The target is acyl-coenzyme A thioesterase THEM4.

Target sequence: MENPFGFQVKPEIKNGGEFVYIECTPAEHLQGWANILHGGILSTLLDEAITYVGISTFNQPAVTAQLEVRFRNPAPTCVKLHVCAERIKVSKRLVEAKAAVTLGDGTLIATGTGKVMPVSESFAPKSP

Starting binder sequence: SYYFVFIPQAIFYYGGDPLERARELLRLLEEAAAEAEDEEDRRSFEEIAEEVREFIRYLERQQQ

Predicted structure:
Amino acid sequence: MENPFGFQVKPEIKNGGEFVYIECTPAEHLQGWANILHGGILSTLLDEAITYVGISTFNQPAVTAQLEVRFRNPAPTCVKLHVCAERIKVSKRLVEAKAAVTLGDGTLIATGTGKVMPVSESFAPKSP
Amino acid sequence: SYYFVFIPQAIFYYGGDPLERARELLRLLEEAAAEAEDEEDRRSFEEIAEEVREFIRYLERQQQ
């Protein structure tokens, strides 16, 4: 999958989508204020990880249709971020997952929860 | 520490007109709600559909 904003995301997927892990070091130009990472970038990382939980679980194209985010601490740009998502609930048409963004020292930056639904490839070309 | 609900990147990430994409997502949510076998899923799809309807109305006002 291509990322048009230039940061590289290579998810590690465990146990059929039960866990998804992403590492990312966002570049300086992704800041909101004075080397602080833009909240929209944090939300995008959470969305990506949660979406992969669903894609892997359904084994077909899927999108996060609802995402709730809480920002806990600011994160600087140019620092490695760890994004971990965990599958909470699975049904035939819906996967619920949670995710968190942390620094290497464990500082909690942001959390999110989302609901992922399967879709056609024409709506979302991202697939397993 | 803030708590937010965001419109997912599904509307914006893959290109195309956001209003058209939001309308398509709404159709998918309504279809999923109608086909849901689990009451909790049906309620979730209906709740999300209402959020997307509000977003569609916002986008329509921006075009005036």

All structures and changes in binding described here are computed predictions, not measurements.

## Step 1: Y2P and E51Q

Replacing binder Y2 with proline and E51 with glutamine is predicted to boost binding. Y2, in the N-terminal loop, makes a backbone hydrogen bond with target F71. Proline has no backbone NH to donate, and P2 only grazes target V69, R70 and F71. In helix 3, Q51 keeps the hydrogen bond that E51 makes to target Q66, now without a charge. Binder L28 also loses its packing on target V119.

These contacts do not explain the gain, and neither replacement is tested alone. Both are carried forward, and this variant becomes the parent sequence.

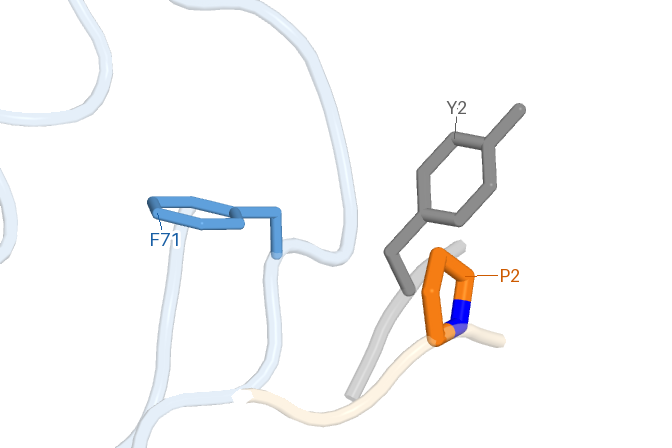
Y2P beside target F71, with the old side chain in gray, the new one in orange and the target in blue. Here and below, any dashes link polar atoms that lie close in one sampled model; the text goes by what most predictions agree on, which may be fewer bonds.

## Step 2: F45H

With F45H in binder helix 3, the design comes out behind the parent sequence in the prediction. F45 lies against target R93, L94 and M117. Histidine keeps the first two and adds a hydrogen bond to the R93 backbone, but no longer reaches M117. Nearby, binder I48 gains packing on target L94, and Q51 on target Q66.

In this setting, the new hydrogen bond may not repay the loss of a larger, nonpolar ring against methionine. The parent sequence keeps F45.

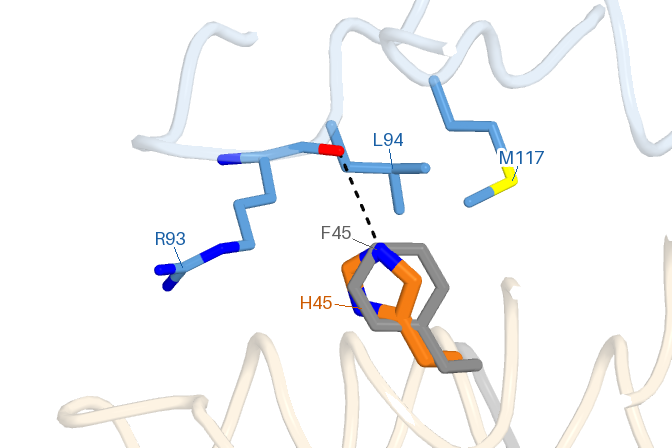
F45H with target R93, L94 and M117.

## Step 3: Q9N, L29F and E37Y

The combination of Q9N, L29F and E37Y is strongly disfavored by the calculation, which finds no reliable placement for the binder. In the parent sequence, Q9 in helix 1 engages target D47 and E48, L29 in helix 2 rests on target M117, and loop residue E37 forms a salt bridge with target K92.

Asparagine shortens the first side chain, phenylalanine enlarges the second, and tyrosine removes the charge of the third. Any of these could be costly, but there are no dependable new contacts to tell them apart. None is kept.

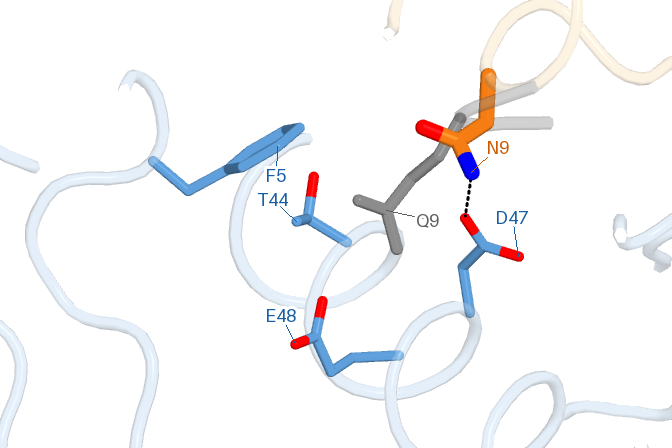
Q9N with target F5, T44, D47 and E48.

## Step 4: Y13G

The Y13G variant is predicted to bind more tightly than the parent sequence. Although Y13, in binder helix 1, touches target M1 and P4 in the starting design, it has no stable partner by this step. Glycine merely brushes target E2. Next door, binder Y14 gains packing on target V63, while binder F6 loses packing on target L67.

Removing an idle ring and loosening the end of the helix may let Y14 settle against the target, though that is an inference. G13 joins the parent sequence.

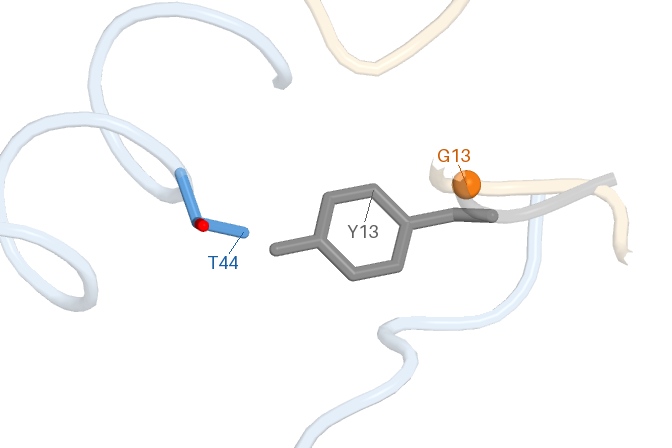
Y13G near target T44.

## Step 5: L29Y and Q51F

Together, L29Y and Q51F are predicted to diminish binding sharply, and the modelled complex is too uncertain to read. Tyrosine puts a bulky polar ring where binder L29 meets target M117, while phenylalanine cannot make the hydrogen bond from binder Q51 to target Q66.

As in step 3, an aromatic residue at position 29 accompanies a large setback. Space there may be limited, but other replacements could account for both results. The parent sequence is unchanged.

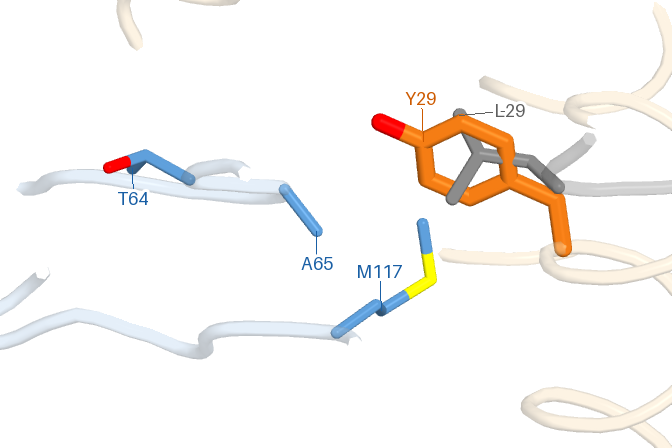
L29Y with target T64, A65 and M117.

## Step 6: Q9T and F45E

Q9T with F45E comes out far behind in the prediction. Binder T9 still packs against target D47 and hydrogen-bonds to it, but lacks the bond that Q9 makes to target T44. Binder E45 retains only target L94, giving up R93 and M117. The N-terminal segment also changes: binder Y3 leaves target E68 and R70, and F4 loses its backbone bond with target V69. New packing by binder F4, L28 and A32, on target R70, M117 and R93 respectively, does not rescue the result.

A carboxylate probably suits the largely nonpolar surface around position 45 poorly, even with an arginine close by, but Q9T may contribute too. Both are dropped.

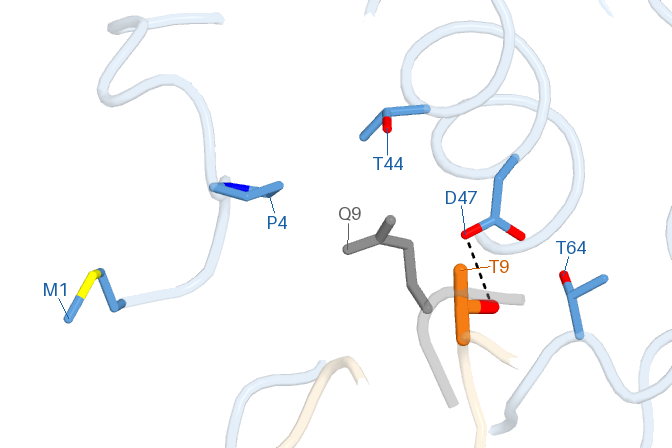
Q9T with target M1, P4, T44, D47 and T64.

## Step 7: S1A, R21G and E37D

A design carrying S1A, R21G and E37D is predicted to bind much more weakly. Binder S1 hydrogen-bonds to target R70 and R72, whereas alanine holds neither. R21, in helix 2, lies against target F123 and bonds to its backbone, while glycine scarcely reaches it. Shortening binder E37 to aspartate keeps the charge but loses the salt bridge to target K92.

The binder also moves on the target. Its D38 and D41 gain salt bridges with target K89, but F4 loses target V69 and F71, and F6 loses target S43. Weakening several separate anchors at once plausibly allows this drift. The parent sequence stands.

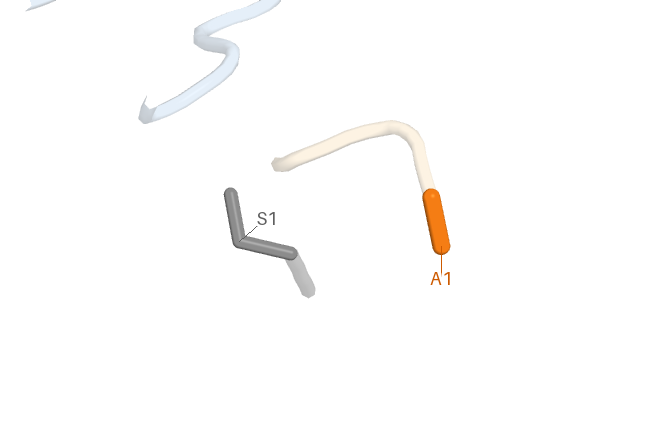
S1A, with the old binder laid onto the new pose and no target residue close enough to be drawn.

## Step 8: D41N, F45H and F55L

D41N, F45H and F55L, all in binder helix 3, are jointly favored by the calculation. N41 keeps the hydrogen bond to target S91 and adds one to the backbone of target K92. H45 again trades target M117 for a bond to the R93 backbone, while still packing on R93 and L94. Neither residue at position 55 has a lasting target contact.

Elsewhere, binder S1 gains a bond to the backbone of target F71, L25 packs on target A65, and E31 forms a salt bridge with target R93. Binder Y14 loses target A124, and L28 loses target F123.

Unlike aspartate, asparagine has a side chain that can donate a hydrogen bond, so N41 and H45 may work together to hold the target's K92–R93 loop. F45H alone is disfavored in step 2, which suggests that its value depends on the surrounding sequence, or that the other replacements outweigh its cost. All three enter the parent sequence.

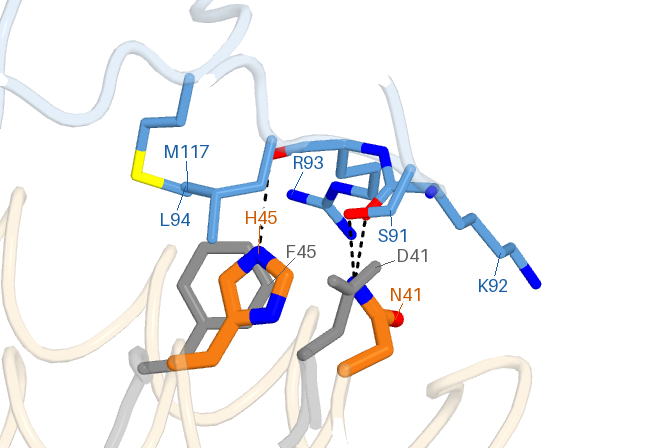
F45H and D41N with target S91, K92, R93, L94 and M117.

## Step 9: R21Q and A32V

The calculation strongly disfavors R21Q with A32V, both in binder helix 2, and yields no trustworthy bound arrangement. Glutamine is shorter than R21 and may not reproduce its packing and backbone bond at target F123. Valine adds a branched side chain, less suited to a helix, where binder A32 sits against target R93. Lost reach and crowding are both possible causes, and neither replacement is retained.

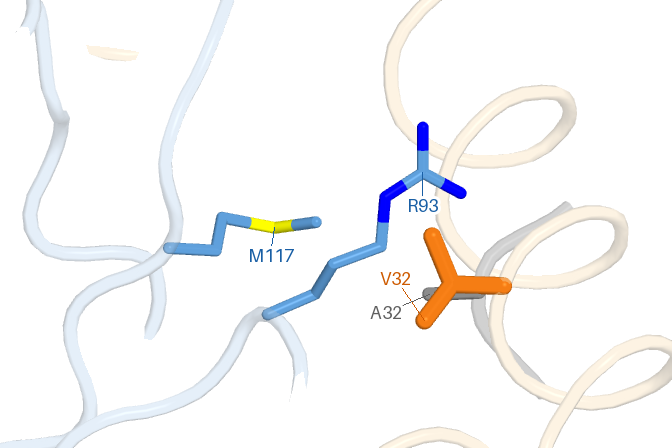
A32V with target R93 and M117.

## Step 10: Y3S

Y3S leaves predicted binding about the same. Y3, in the binder's N-terminal loop, packs on target R70. Serine keeps that contact and also touches and hydrogen-bonds to target E68. The ring therefore seems dispensable when a small polar side chain can engage this charged surface. With no clear gain, the parent sequence keeps Y3.

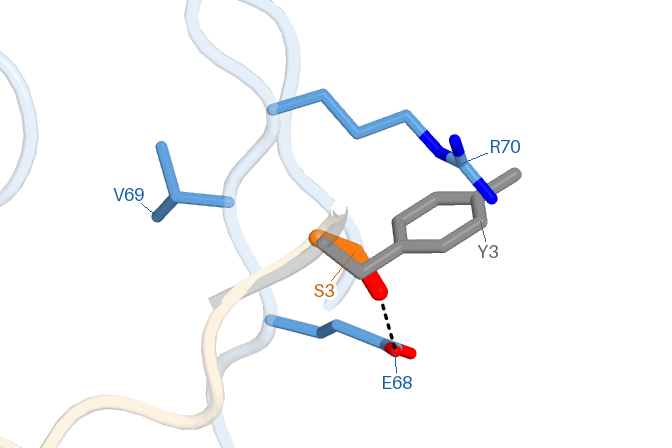
Y3S with target E68, V69 and R70.

## Step 11: A10L, L28M and I48L

A10L, L28M and I48L together are predicted to diminish binding greatly. In binder helix 1, L10 extends beyond target V63 to A65 and F123. In helix 2, M28 adds target F123 to its contact with V119. In helix 3, however, L48 keeps only target A65, losing Q66 and K115.

Binder F6 gains packing on target D47 and T64, and E24 bonds to target S120. Meanwhile, binder S1 and F4 lose their hold on target F71, and F4 its backbone bond with V69. Added bulk may disturb the fit enough to loosen the strand pairing, so extra packing in one place is no guarantee of a better design. None of the replacements is carried forward.

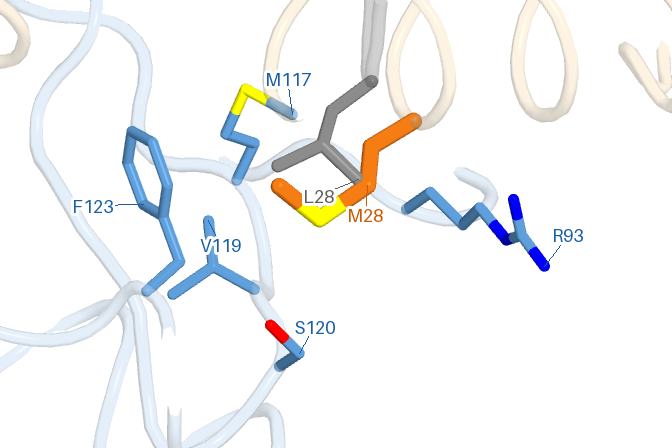
L28M with target R93, M117, V119, S120 and F123.

## Step 12: Y3E, L25N and I48L

With Y3E, L25N and I48L, the design falls far behind in the prediction, and its position on the target is uncertain. Glutamate at binder position 3 lies near both target R70 and the like-charged E68 in the earlier structure. Asparagine puts a polar group where binder L25 packs on target A65 and F123. Leucine changes the branching of binder I48, which fits against target A65, Q66 and K115.

I48L appears in this setback and the previous one, but never alone, so it remains only a suspect. The parent sequence stays as it is.

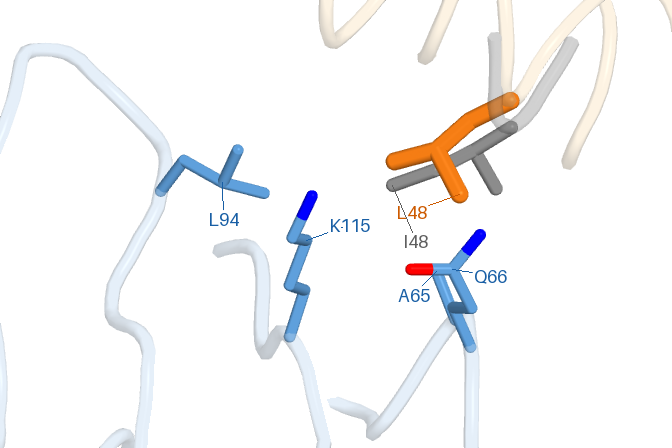
I48L, with the variant laid onto the earlier design's pose, beside target A65, Q66, L94 and K115.

## Step 13: F6L

The calculation shows little difference between F6L and the parent sequence. F6, on the binder's strand, packs against target S43, V69 and F71 and makes a backbone hydrogen bond with target L67. Leucine preserves that bond and the V69 contact, while binder V5 gains packing on target E68. A smaller hydrophobic side chain appears sufficient, but offers no clear advantage, so F6 stays.

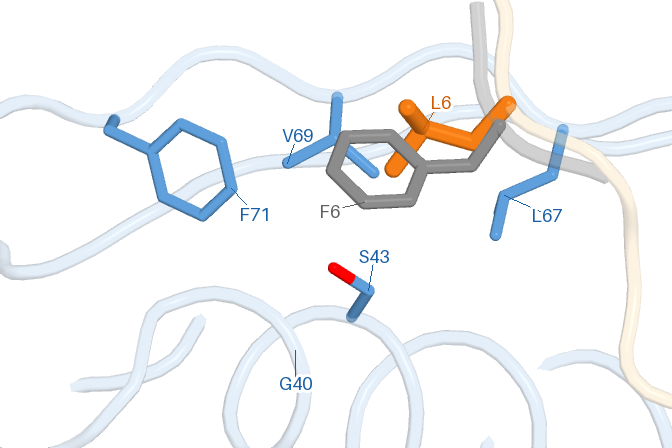
F6L with target G40, S43, L67, V69 and F71.

## Step 14: F6Y

Predicted binding is also essentially unchanged by F6Y. Binder Y6 packs on target S43 and L67 rather than V69 and F71, and keeps the backbone bond with L67. Farther away, binder E35 loses its salt bridge with target K92. Taken with F6L, this suggests that the strand pairing matters more than the exact side-chain partners. F6 is again retained.

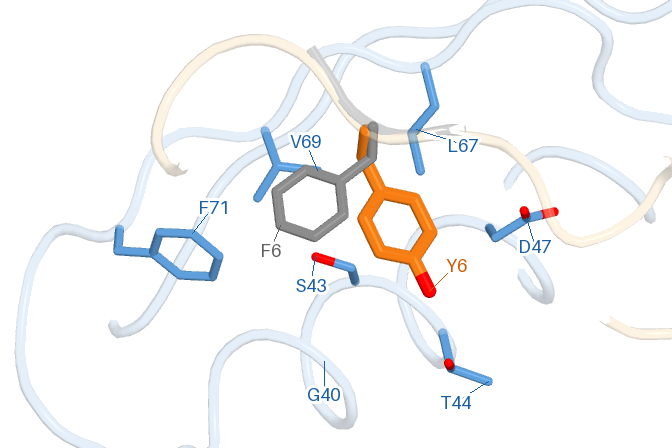
F6Y with target G40, S43, T44, D47, L67, V69 and F71.

## Step 15: F6R and Q9H

The F6R and Q9H variant is predicted to bind more weakly. Binder R6 makes only glancing contact with target L67, without the backbone bond that phenylalanine, leucine and tyrosine all preserve. H9 still packs on target D47 but loses the hydrogen bond to it and the contact with target T44. Binder S1, Y3 and P8 lose contacts with target F71, R70 and T64 respectively, although Y14 regains target A124.

A charged side chain probably fits poorly beside target V69 and F71, though its effect cannot be separated from that of Q9H. Both are discarded.

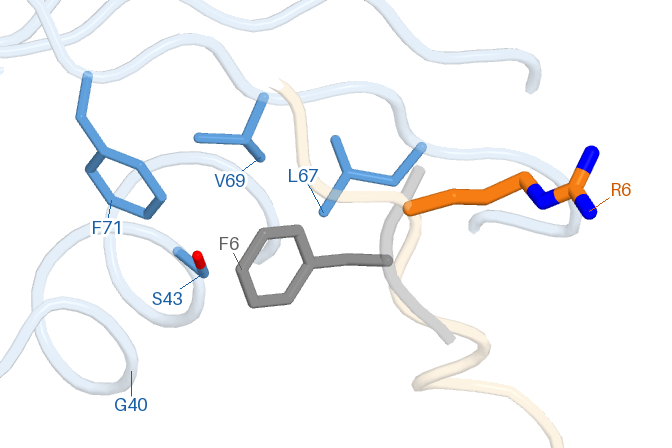
F6R with target G40, S43, L67, V69 and F71.

## Step 16: Y14I and H45D

Y14I paired with H45D is heavily disfavored by the calculation, and no convincing complex emerges. Isoleucine removes the ring that binder loop residue Y14 rests on target P125. Aspartate is shorter than binder H45 and cannot donate a side-chain hydrogen bond to the backbone of target R93. The result echoes step 6, which also places an acid at position 45, though each time a second replacement is present. The parent sequence keeps Y14 and H45.

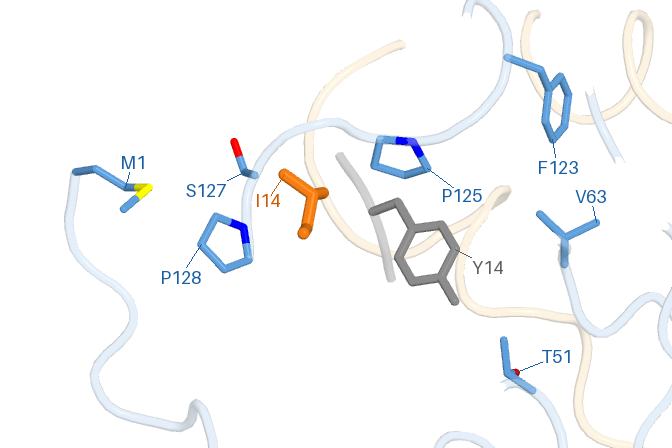
Y14I with target M1, T51, V63, F123, P125, S127 and P128.

## Step 17: N41V

N41V alone is predicted to bind far more weakly. Binder N41 hydrogen-bonds to target S91 and the K92 backbone, whereas valine can make neither bond and only skims S91 and L94. The losses spread to binder helix 2: E31 loses its salt bridge with target R93, E35 its backbone bond to target K92, and L25 its packing on target A65.

Because this replacement is isolated, it gives good grounds to infer that a polar side chain here, aspartate earlier and asparagine now, helps seat the binder against this loop. N41 is kept.

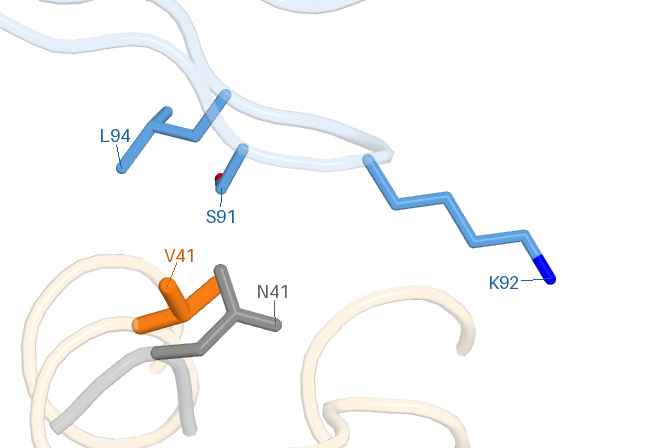
N41V with target S91, K92 and L94.

## The resulting design

The best design is the parent sequence from step 8, which carries Y2P, Y13G, D41N, F45H, E51Q and F55L. It comes out far ahead of the starting design in the prediction, and its interface is modelled with confidence.

Final binder sequence: SPYFVFIPQAIFGYGGDPLERARELLRLLEEAAAEAEDEENRRSHEEIAEQVRELIRYLERQQQ

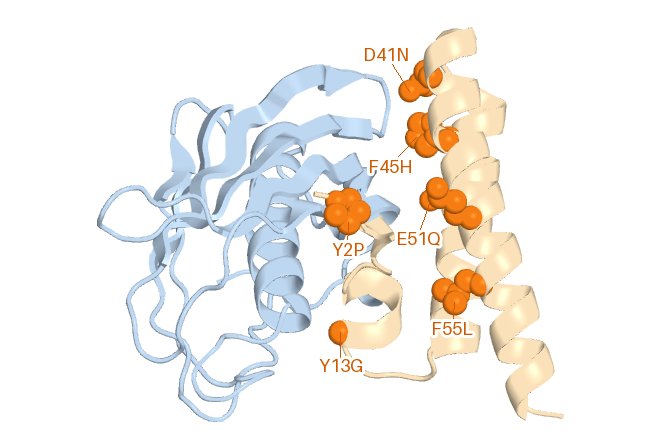
The whole final complex, with the target in pale blue, the binder in pale orange and side chains that differ from the start as orange spheres.

## What the predictions favor against THEM4

The predictions favor a binder strand paired with target L67 and V69 through the backbones of binder residues 6 and 4. Position 6 accepts phenylalanine, leucine or tyrosine, and position 3 accepts tyrosine or serine. The F4 pairing is lost in several of the poorest variants, even as they gain contacts elsewhere.

At the target's S91–L94 segment, they favor hydrogen-bonding side chains, most clearly at binder position 41, where asparagine does far better than valine. Histidine at 45 is part of the best combination but is disfavored as a lone replacement for phenylalanine. Binder E31, E35 and E40 supply acidic partners for target R93, K92 and K89.

Between these sites, the best design uses aliphatic side chains: binder A10 on target V63, L25 and I48 on A65, L28 on V119, and L29 on M117. Around the edge, binder Q9 meets target T44 and D47, Q51 bonds to Q66, R21 holds F123, and Y14 rests on P125. At position 13, glycine is favored over tyrosine.

The clearest thing to avoid is losing the hydrogen bonds at binder position 41. Acids at 45, arginine at 6, aromatics at 29, shorter residues at 21, extra bulk at 10 or 32, and leucine at 48 also appear only in disfavored designs, but always alongside other replacements, so they are cautions rather than firm rules.